The binder covers a largely helical patch of phosphoribosylanthranilate isomerase from Spirosomataceae, formed by two helical stretches and their adjoining loops. It is a 93-residue minibinder that meets this surface mainly through its β-strands. All structures, contacts and changes in binding described here are computed predictions, not laboratory measurements.

Target sequence: MLKKEVLVNGISNLSDARYCAGMFVDYLCFELNADHPDFIPVEKMVEIKNWVSGPKIGGRISNWPEELTNEQWQDLGLDFIIIDDISLINASRARVGELFFEVKESSDTQDLDNFEHILISDDSLVGQINHASLFVGGNIGLDNLEEKVENEAIKGLALKGNHEDKPGESKYEDLMDVLEALEEED

Starting binder sequence: MKIYIFKLEDGGRNTLMAEVDEEDLKKLYEHLKDGEKPEEDGVTYEVTLNFKGKDYDLDLMLEKDGENSHLFVKPVDSDLEEVKKVFEEIFSN

Folding the sequences together gives this model.
């Protein structure tokens, strides 16, 4: 069991998906926007989804691909979608049962109760968001993890999948270290 | 070499994962029917493995990461522990 609910963004392979499922991660999220560097085709997502059970499986959508009909999307059985544009609500509701809305700015705080979950990557927005299911992402590491775990306004954490080369950055704060720190002790 | 059984949901177990190298894969491929070689990264293959005269219908997926590869195995209708022992014997020889 983990001390907080966890969503992992940027899942791109079965090894990472299976590891996350074994750690009792709650949400596995694929990047479905073709212009994103972590993009994964729907066919690959479905292949991985068929090997994994336990976590809810979903994707990030900024623009719904035209290749599949509403019925075909429904038949895929995705559990959730993350959107960042209110204009996508109707199309998304036609295809999945749970929505995350990503709030990027304080001006984006209208009608948040229309969503099952809210996602932010900027900690400064925590005090401005009043929602029963707030997930906080962004710069999460061992040095700030305890603070977020103790914050009762935060229902869950949004972590990045394994990747991201940055100048001067080590890979020490990888997903594994954070998930191990979140494990409940017996 | 290590072979793991992953818990999927509600305590059920239906998938193995093995950490494999090229030599392990060559041993495995000798047991696959019709000369199948599931070599493409991240692709599910439906195969029949023959070991000591018994056929095992399996789904396989290989994920490559440099010199380290993960082979995922899902038996179609065989006991997972029996299949695990088969793979352990194949890789041991």
């Amino acid at each position: 069991m983990l001390k907080k609910e966890v969503l992992v963004n940027g899942i791109s392979n079965l090894s990472d998906a299976r590891y996350c499922a074994g750690m009792f991660v709650d949400y596995l999220c694929f990047e479905l926007n073709a212009d994103h560097p972590d993009f994964i085709p729907v066919e690959k997502m479905v292949e991985i989804k068929n090997w994994v059970s336990g976590p809810k499986i979903g994707g990030r959508i900024s623009n719904w691909p035209e290749e599949l009909t509403n019925e075909q999307w429904q038949d895929l059985g995705l559990d959730f979608i993350i959107i960042d544009d209110i204009s996508l609500i109707n199309a998304s509701r036609a295809r999945v049962g749970e929505l995350f809305f990503e709030v990027k700015e304080s001006s984006d705080t209208q009608d948040l109760d229309n969503f099952e979950h809210i996602l932010i990557s900027d900690d400064s927005l925590v005090g401005q968001i009043n929602h029963a299911s707030l997930f906080v992402g962004g710069n999460i590491g061992l040095d700030n993890l305890e603070e977020k775990v103790e914050n009762e306004a935060i229902k869950g954490l949004a972590l990045k999948g394994n990747h991201e080369d940055k100048p001067g950055e080590s890979k020490y704060e990888d997903l594994m270290d954070v998930l191990e720190a979140l494990e409940e002790e017996d | 070499m290590k072979i793991y059984i992953f818990k999927l949901e509600d305590g059920g177990r239906n998938t193995l994962m093995a950490e494999v190298d090229e030599e392990d894969l060559k041993k495995l491929y000798e047991h696959l029917k019709d000369g199948e070689k599931p070599e493409e990264d991240g692709v599910t293959y439906e195969v029949t493995l023959n070991f000591k005269g018994k056929d095992y219908d399996l789904d396989l997926m290989l994920e490559k990461d440099g010199e380290n590869s993960h082979l995922f195995v899902k038996p179609v209708d065989s006991d997972l522990e029996e299949v695990k022992k088969v793979f352990e014997e194949i890789f041991s020889n």

In the starting model, binder Thr15, Thr44, Asp59, Met61, Phe72 and Lys74 surround target Trp51. Binder Glu63 and His70 hydrogen-bond to target Ser15, while binder Phe6 and Leu8 lie against target Arg18. Each trial modifies the baseline, the best design so far, and is compared with it. Replacements are always in the binder.

Trial 1 makes the replacement Leu8→Ile in strand 1, where the leucine rests against target Arg18. This binder is predicted to match the baseline in binding the target, and the replacement is not kept. Ile8 makes no persistent contact, which suggests that the original one contributes little at this stage.

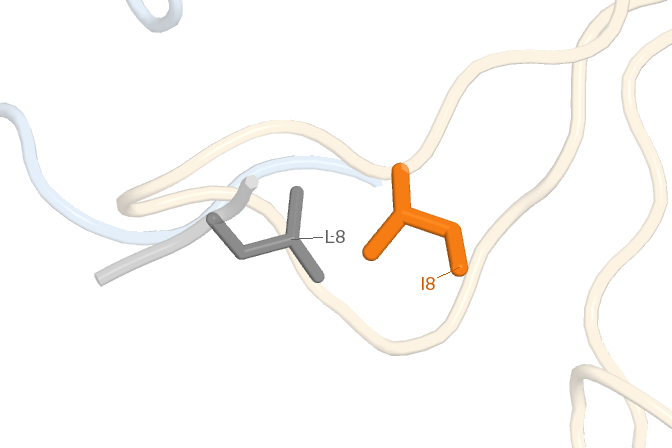
Leu8→Ile with the old binder laid onto the new pose, the old side chain gray and the new one orange; target residues, blue in the close-ups, are too distant to be drawn here. These views use one predicted model apiece and draw its polar contacts as dashes; a bond that most other predictions lack is treated as absent in the text.

Trial 2 introduces Asp65→Tyr in strand 4, where the aspartate has no stable partner on the target. With this replacement, the binder is expected to bind far more strongly, and it becomes the baseline. Tyr65 packs against target Tyr172. The large aromatic side chain probably extends the interface to a surface that the short aspartate cannot reach.

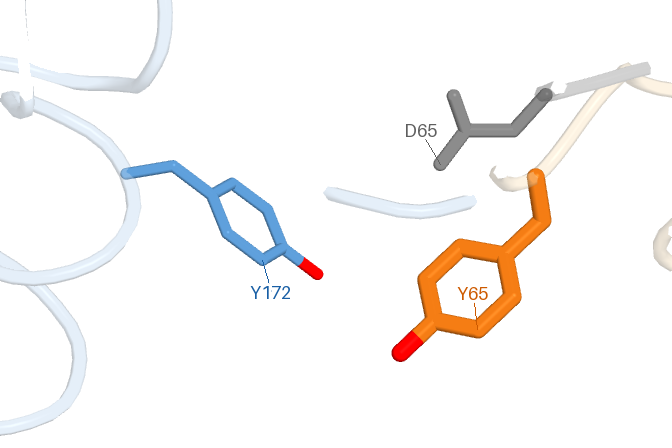
Asp65→Tyr beside target Tyr172, with the old binder laid onto the new pose.

Trial 3 combines Asp10→Asn, in a loop that grazes target Ser53, with Met61→Phe in strand 4, where the methionine contacts target Leu14, Glu47 and Trp51. The pair has essentially no predicted effect on binding, and the baseline stands. Asn10 lies against target Gly54, and Phe61 retains Leu14 and Trp51 but not Glu47. Binder Thr15 and Tyr65 gain contacts with target Arg18 and Asn13, respectively, while binder Gly42 loses its backbone hydrogen bond to target Lys44. Position 61 appears to accept another large hydrophobic residue, although the two replacements could offset each other.

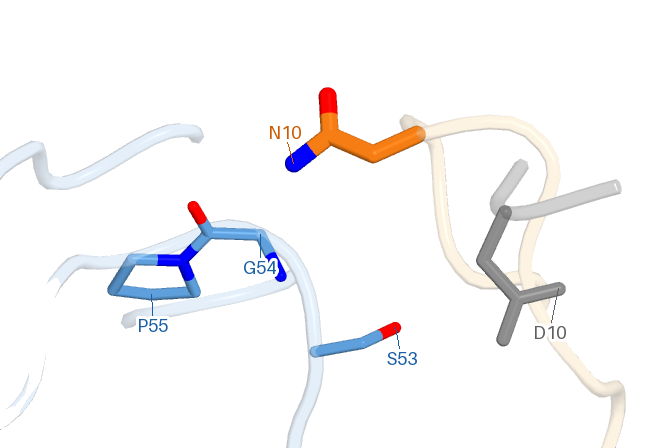
Asp10→Asn with target Ser53, Gly54 and Pro55, the old binder laid onto the new pose.

Trial 4 pairs Glu63→Asp with Phe72→Tyr. Glu63, in strand 4, touches target Asn13 and Leu14 and hydrogen-bonds to the backbone of Leu14 and Ser15 and to the Ser15 side chain. Phe72, in strand 5, sits among target Leu14, Ser15, Arg18 and Trp51. The variant is predicted to bind far less strongly and is set aside. It cannot be placed reliably on the target, so its contacts are unknown. A shorter acid may strain the hydrogen bonds, and an added hydroxyl may fit poorly in an enclosed site, but these effects are not separated.

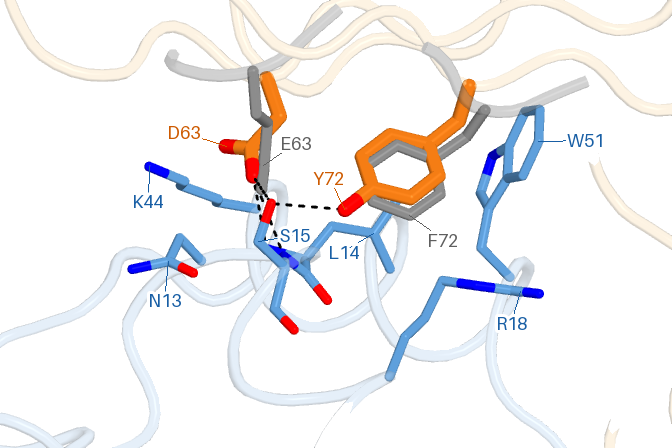
Phe72→Tyr and Glu63→Asp with target Asn13, Leu14, Ser15, Arg18, Lys44 and Trp51.

Trial 5 joins Glu9→Asp, at a loop residue that only brushes target Ser53, to Phe72→Gln, which replaces the ring lying between the target helices. Predicted affinity after these replacements is greatly reduced, and neither is kept. Asp9 has no lasting contact. Gln72 still touches target Leu14 and Trp51 and hydrogen-bonds to Ser15, but no longer meets Arg18. Loss of aromatic packing is the likelier cause, though a contribution from Asp9 cannot be excluded.

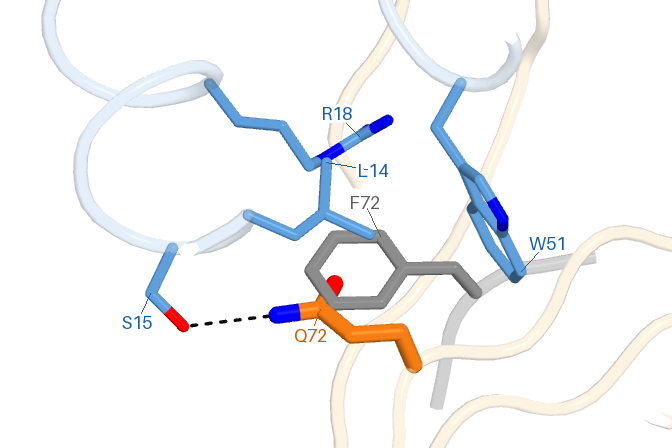
Phe72→Gln with target Leu14, Ser15, Arg18 and Trp51.

Trial 6 makes Phe6→Gln in strand 1 and Lys74→Arg in strand 5. Phe6 leans on target Arg18, while Lys74 lies against target Trp51 and hydrogen-bonds to the backbone of Asn50. By prediction, this binder should bind more avidly than the baseline, and both replacements are carried forward. Gln6 keeps the Arg18 contact and adds a hydrogen bond, as suits an amide facing a guanidinium group. Arg74 reproduces the contacts of the lysine. Binder Leu8 gains packing against target Arg18, Ala21 and Val52, while the bond from binder Gly42 to target Lys44 is lost. The new hydrogen bond and packing may explain the gain, but neither replacement can be credited alone.

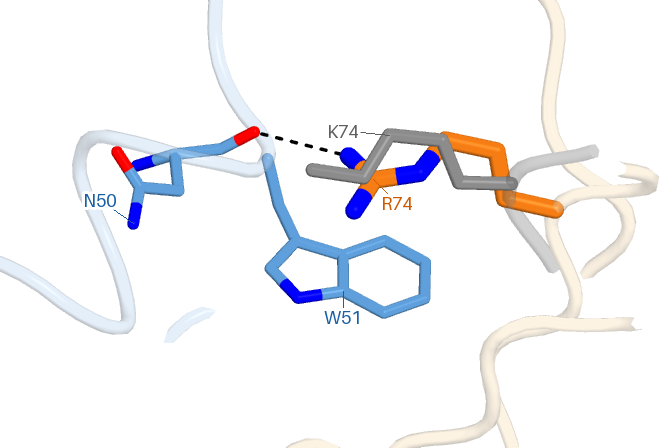
Lys74→Arg with target Asn50 and Trp51.

Trial 7 places Thr15→Pro in strand 2, where the threonine hydrogen-bonds to target Arg18 and touches both Arg18 and Trp51. This binder underperforms the baseline in modelled binding and is not retained. Pro15 still touches both residues and bonds to Arg18 through its backbone, but binder Leu8 loses target Val52. Proline lacks both the hydroxyl and the backbone amide hydrogen, and may distort the strand enough to disturb neighbouring packing.

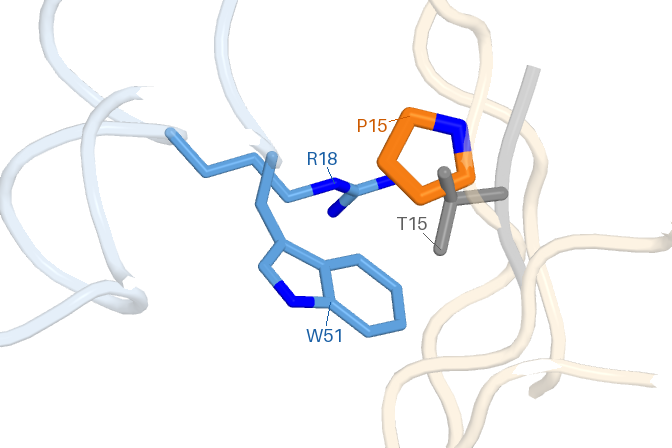
Thr15→Pro with target Arg18 and Trp51.

Trial 8 combines Met61→Arg with Arg74→Phe. Met61 contacts target Leu14, Glu47 and Trp51, and Arg74 engages Trp51 and the Asn50 backbone. So modified, the binder is expected to bind much less strongly, and the baseline is kept. Arg61 forms a salt bridge with Glu47 and retains Leu14 but leaves Trp51, while Phe74 touches Trp51 without bonding to Asn50. The binder shifts, its Thr15 losing the Arg18 hydrogen bond and Trp51 contact, and its Thr44 the Glu47 hydrogen bond. The salt bridge apparently cannot compensate for this disruption around the tryptophan.

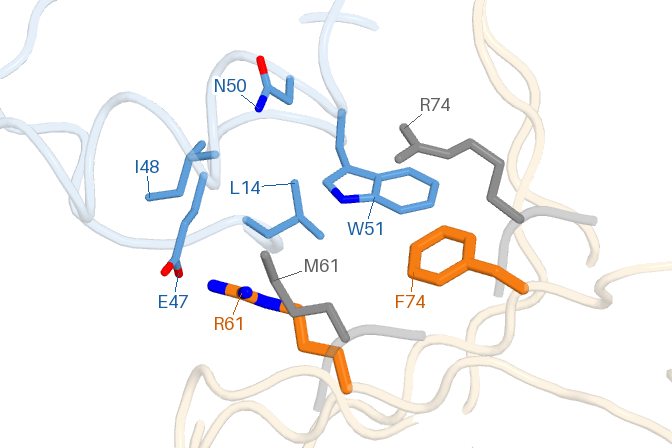
Met61→Arg and Arg74→Phe with target Leu14, Glu47, Ile48, Asn50 and Trp51.

Trial 9 makes Met61→Lys alone, at the same site among target Leu14, Glu47 and Trp51. The computed effect on binding is strongly unfavorable, and the replacement is dropped. The binder adopts a different pose, in which Lys61 has no consistent partner. Lysine resembles methionine in length and flexibility, so the likely difficulty is placing a charge against the leucine and tryptophan, even with a glutamate nearby.

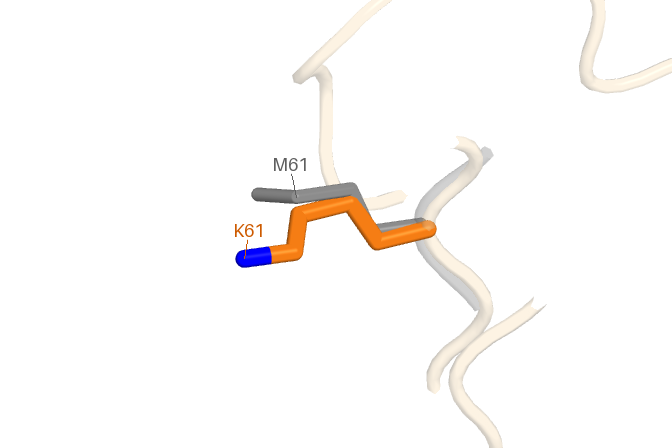
Met61→Lys with the old binder laid onto the new pose and no target residue near enough to be drawn.

Trial 10 pairs Leu8→Ile with Glu63→Asp. Leu8 now contacts target Arg18, Ala21 and Val52, and Glu63 engages target Asn13, Leu14 and Ser15. The variant is predicted to bind less strongly and is not adopted. Ile8 loses Val52. Asp63 keeps the bonds to Ser15 and still touches Leu14, but gives up Asn13 and the Leu14 backbone bond, consistent with being one methylene shorter. Either replacement may be responsible, and a new salt bridge between binder Asp41 and target Lys44 does not appear to make up the difference.

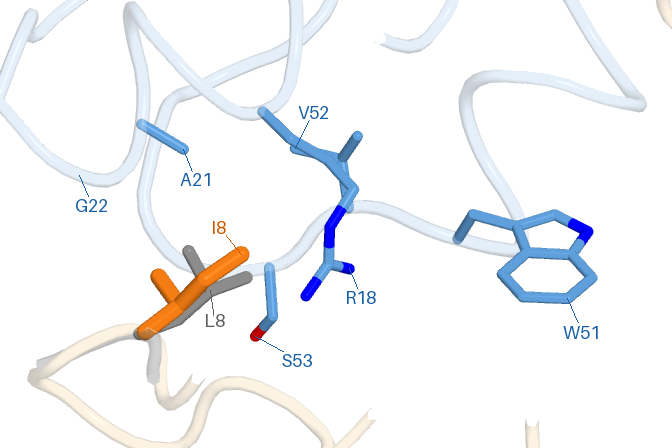
Leu8→Ile with target Arg18, Ala21, Gly22, Trp51, Val52 and Ser53.

Trial 11 introduces Leu60→His in strand 4 and Val73→Phe in strand 5, both at residues in only marginal contact with target Trp51. Modelled affinity is sharply reduced, and the baseline stands. No dependable bound arrangement emerges, so contacts do not explain the result. Because side chains alternate along a strand, these neighbours of interface residues probably face the binder's core, where a polar or bulkier group could upset the fold.

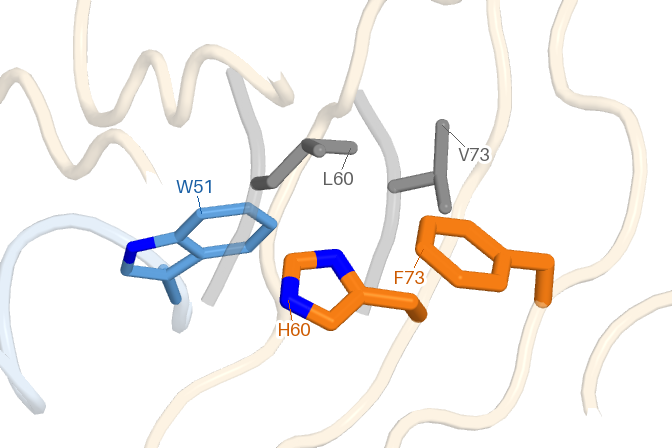
Leu60→His and Val73→Phe with target Trp51, the variant laid onto the earlier design's pose.

Trial 12 makes Glu63→Leu and Tyr65→Asn. Glu63 hydrogen-bonds to target Leu14 and Ser15. In the current baseline, Tyr65 lies against target Asn13, Ser15 and Asp16 and hydrogen-bonds to Asp16. This binder is expected to bind far less avidly than the baseline and is discarded. Its position on the target is uncertain. The leucine side chain cannot hydrogen-bond and asparagine lacks the reach and surface of tyrosine, so both may contribute.

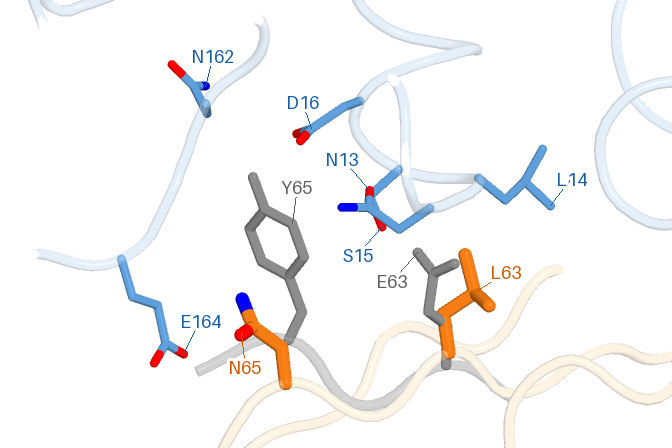
Glu63→Leu and Tyr65→Asn with target Asn13, Leu14, Ser15, Asp16, Asn162 and Glu164, the variant laid onto the earlier design's pose.

Trial 13 reverses a charge in strand 4 with Asp59→Lys, where the aspartate touches target Trp51. This binder falls short of the baseline in predicted binding and is not kept. Lys59 still touches Trp51, binder Arg13 gains a hydrogen bond to the backbone of target Asn50, and binder Leu8 loses target Arg18. These contacts give no clear explanation, though repulsion from binder Arg74, which also borders Trp51, is possible.

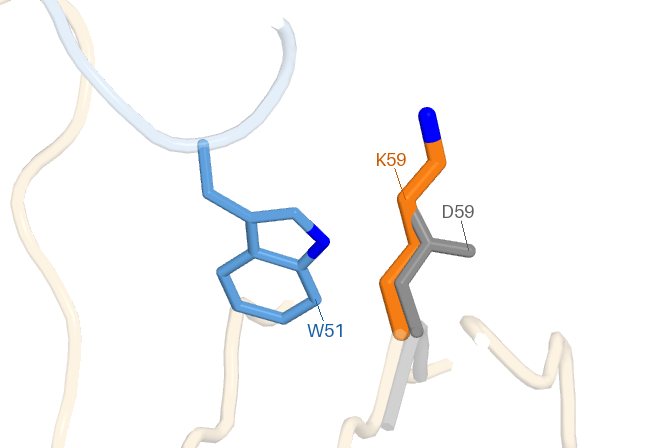
Asp59→Lys with target Trp51.

Trial 14 combines Gln6→Phe with Asp10→Asn. Gln6 hydrogen-bonds to target Arg18, and Asp10 now bonds to target Ser53 and touches Ser53 and Gly54. With these replacements, the binder is predicted to bind less strongly, and the baseline is retained. Phe6 touches Arg18 without a hydrogen bond, Asn10 keeps only Gly54, and binder Leu8 loses target Arg18 and Val52. This fits a useful role for Gln6, but the lost Ser53 bond could also account for the decline.

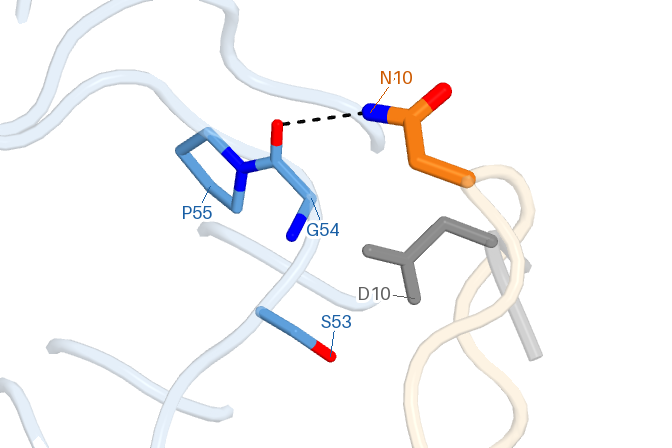
Asp10→Asn with target Ser53, Gly54 and Pro55.

Trial 15 makes Met61→Ala, shortening the side chain that spans target Leu14, Glu47 and Trp51. The predicted effect on binding is unfavorable, and the methionine stays. Ala61 reaches only Trp51, and binder Tyr65 loses target Asn13. The penalty is smaller than with lysine, suggesting that underfilling this site costs less than placing a positive charge in it.

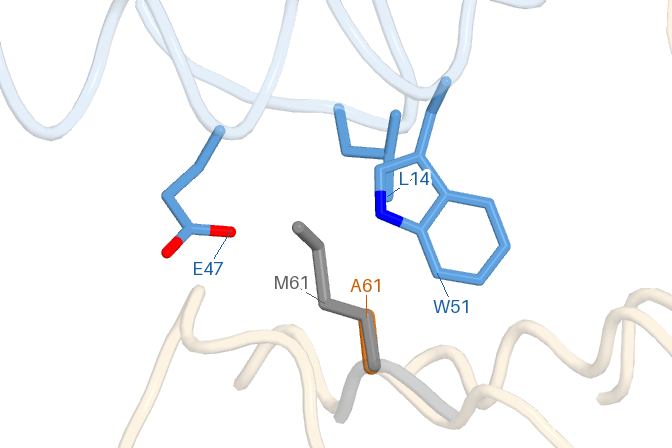
Met61→Ala with target Leu14, Glu47 and Trp51.

Trial 16 introduces Glu63→Ile alone, at the residue that touches target Asn13 and hydrogen-bonds to Leu14 and Ser15. The variant is computed to bind far less strongly and is not adopted. No trustworthy placement is obtained. The glutamate probably caps exposed backbone amides at the start of the target helix, a role that aspartate fills only partly and that neither isoleucine nor leucine can fill.

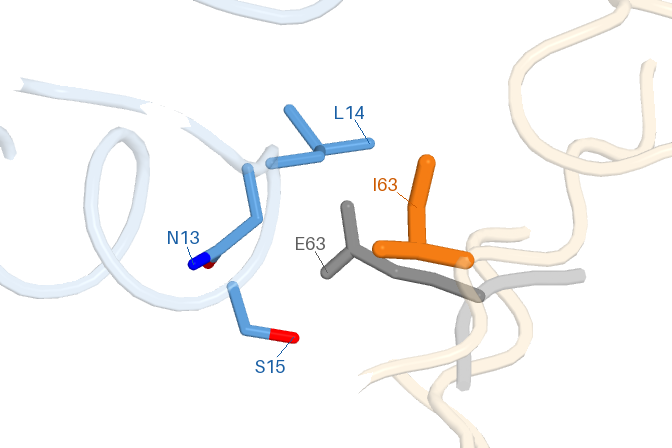
Glu63→Ile with target Asn13, Leu14 and Ser15, the variant laid onto the earlier design's pose.

The best design overall is that of trial 6, which carries Phe6→Gln, Asp65→Tyr and Lys74→Arg. Its interface is modelled with confidence, and it is predicted to bind far better than the starting binder.

Final binder sequence: MKIYIQKLEDGGRNTLMAEVDEEDLKKLYEHLKDGEKPEEDGVTYEVTLNFKGKDYDLDLMLEKYGENSHLFVRPVDSDLEEVKKVFEEIFSN

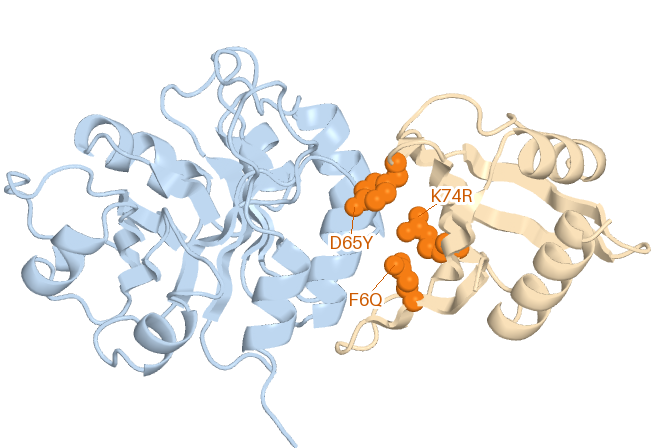
The whole final complex, with the target pale blue, the binder pale orange and the side chains from Phe6→Gln, Asp65→Tyr and Lys74→Arg as orange spheres.

The predictions favor a binder that covers target Leu14 and Trp51 with large hydrophobic side chains and surrounds them with hydrogen bonds. At the centre, they favor methionine, or possibly phenylalanine, at binder position 61, phenylalanine at 72, and glutamate at 63 to reach the backbone of target Leu14 and Ser15. At the edge, tyrosine at binder position 65 gives the only gain traceable to a single replacement. Binder Gln6, facing target Arg18, and Arg74, facing target Asn50 and Trp51, are favored as a pair, with binder Leu8, Asp10 and Thr15 providing supporting contacts.

The predictions disfavor a positive charge at binder position 59 or 61, a very small residue at 61, an aliphatic residue at 63 and proline at 15. On the weaker evidence of paired replacements, they also argue against shortening Glu63, adding polarity at 72, and altering the probably inward-facing Leu60 and Val73.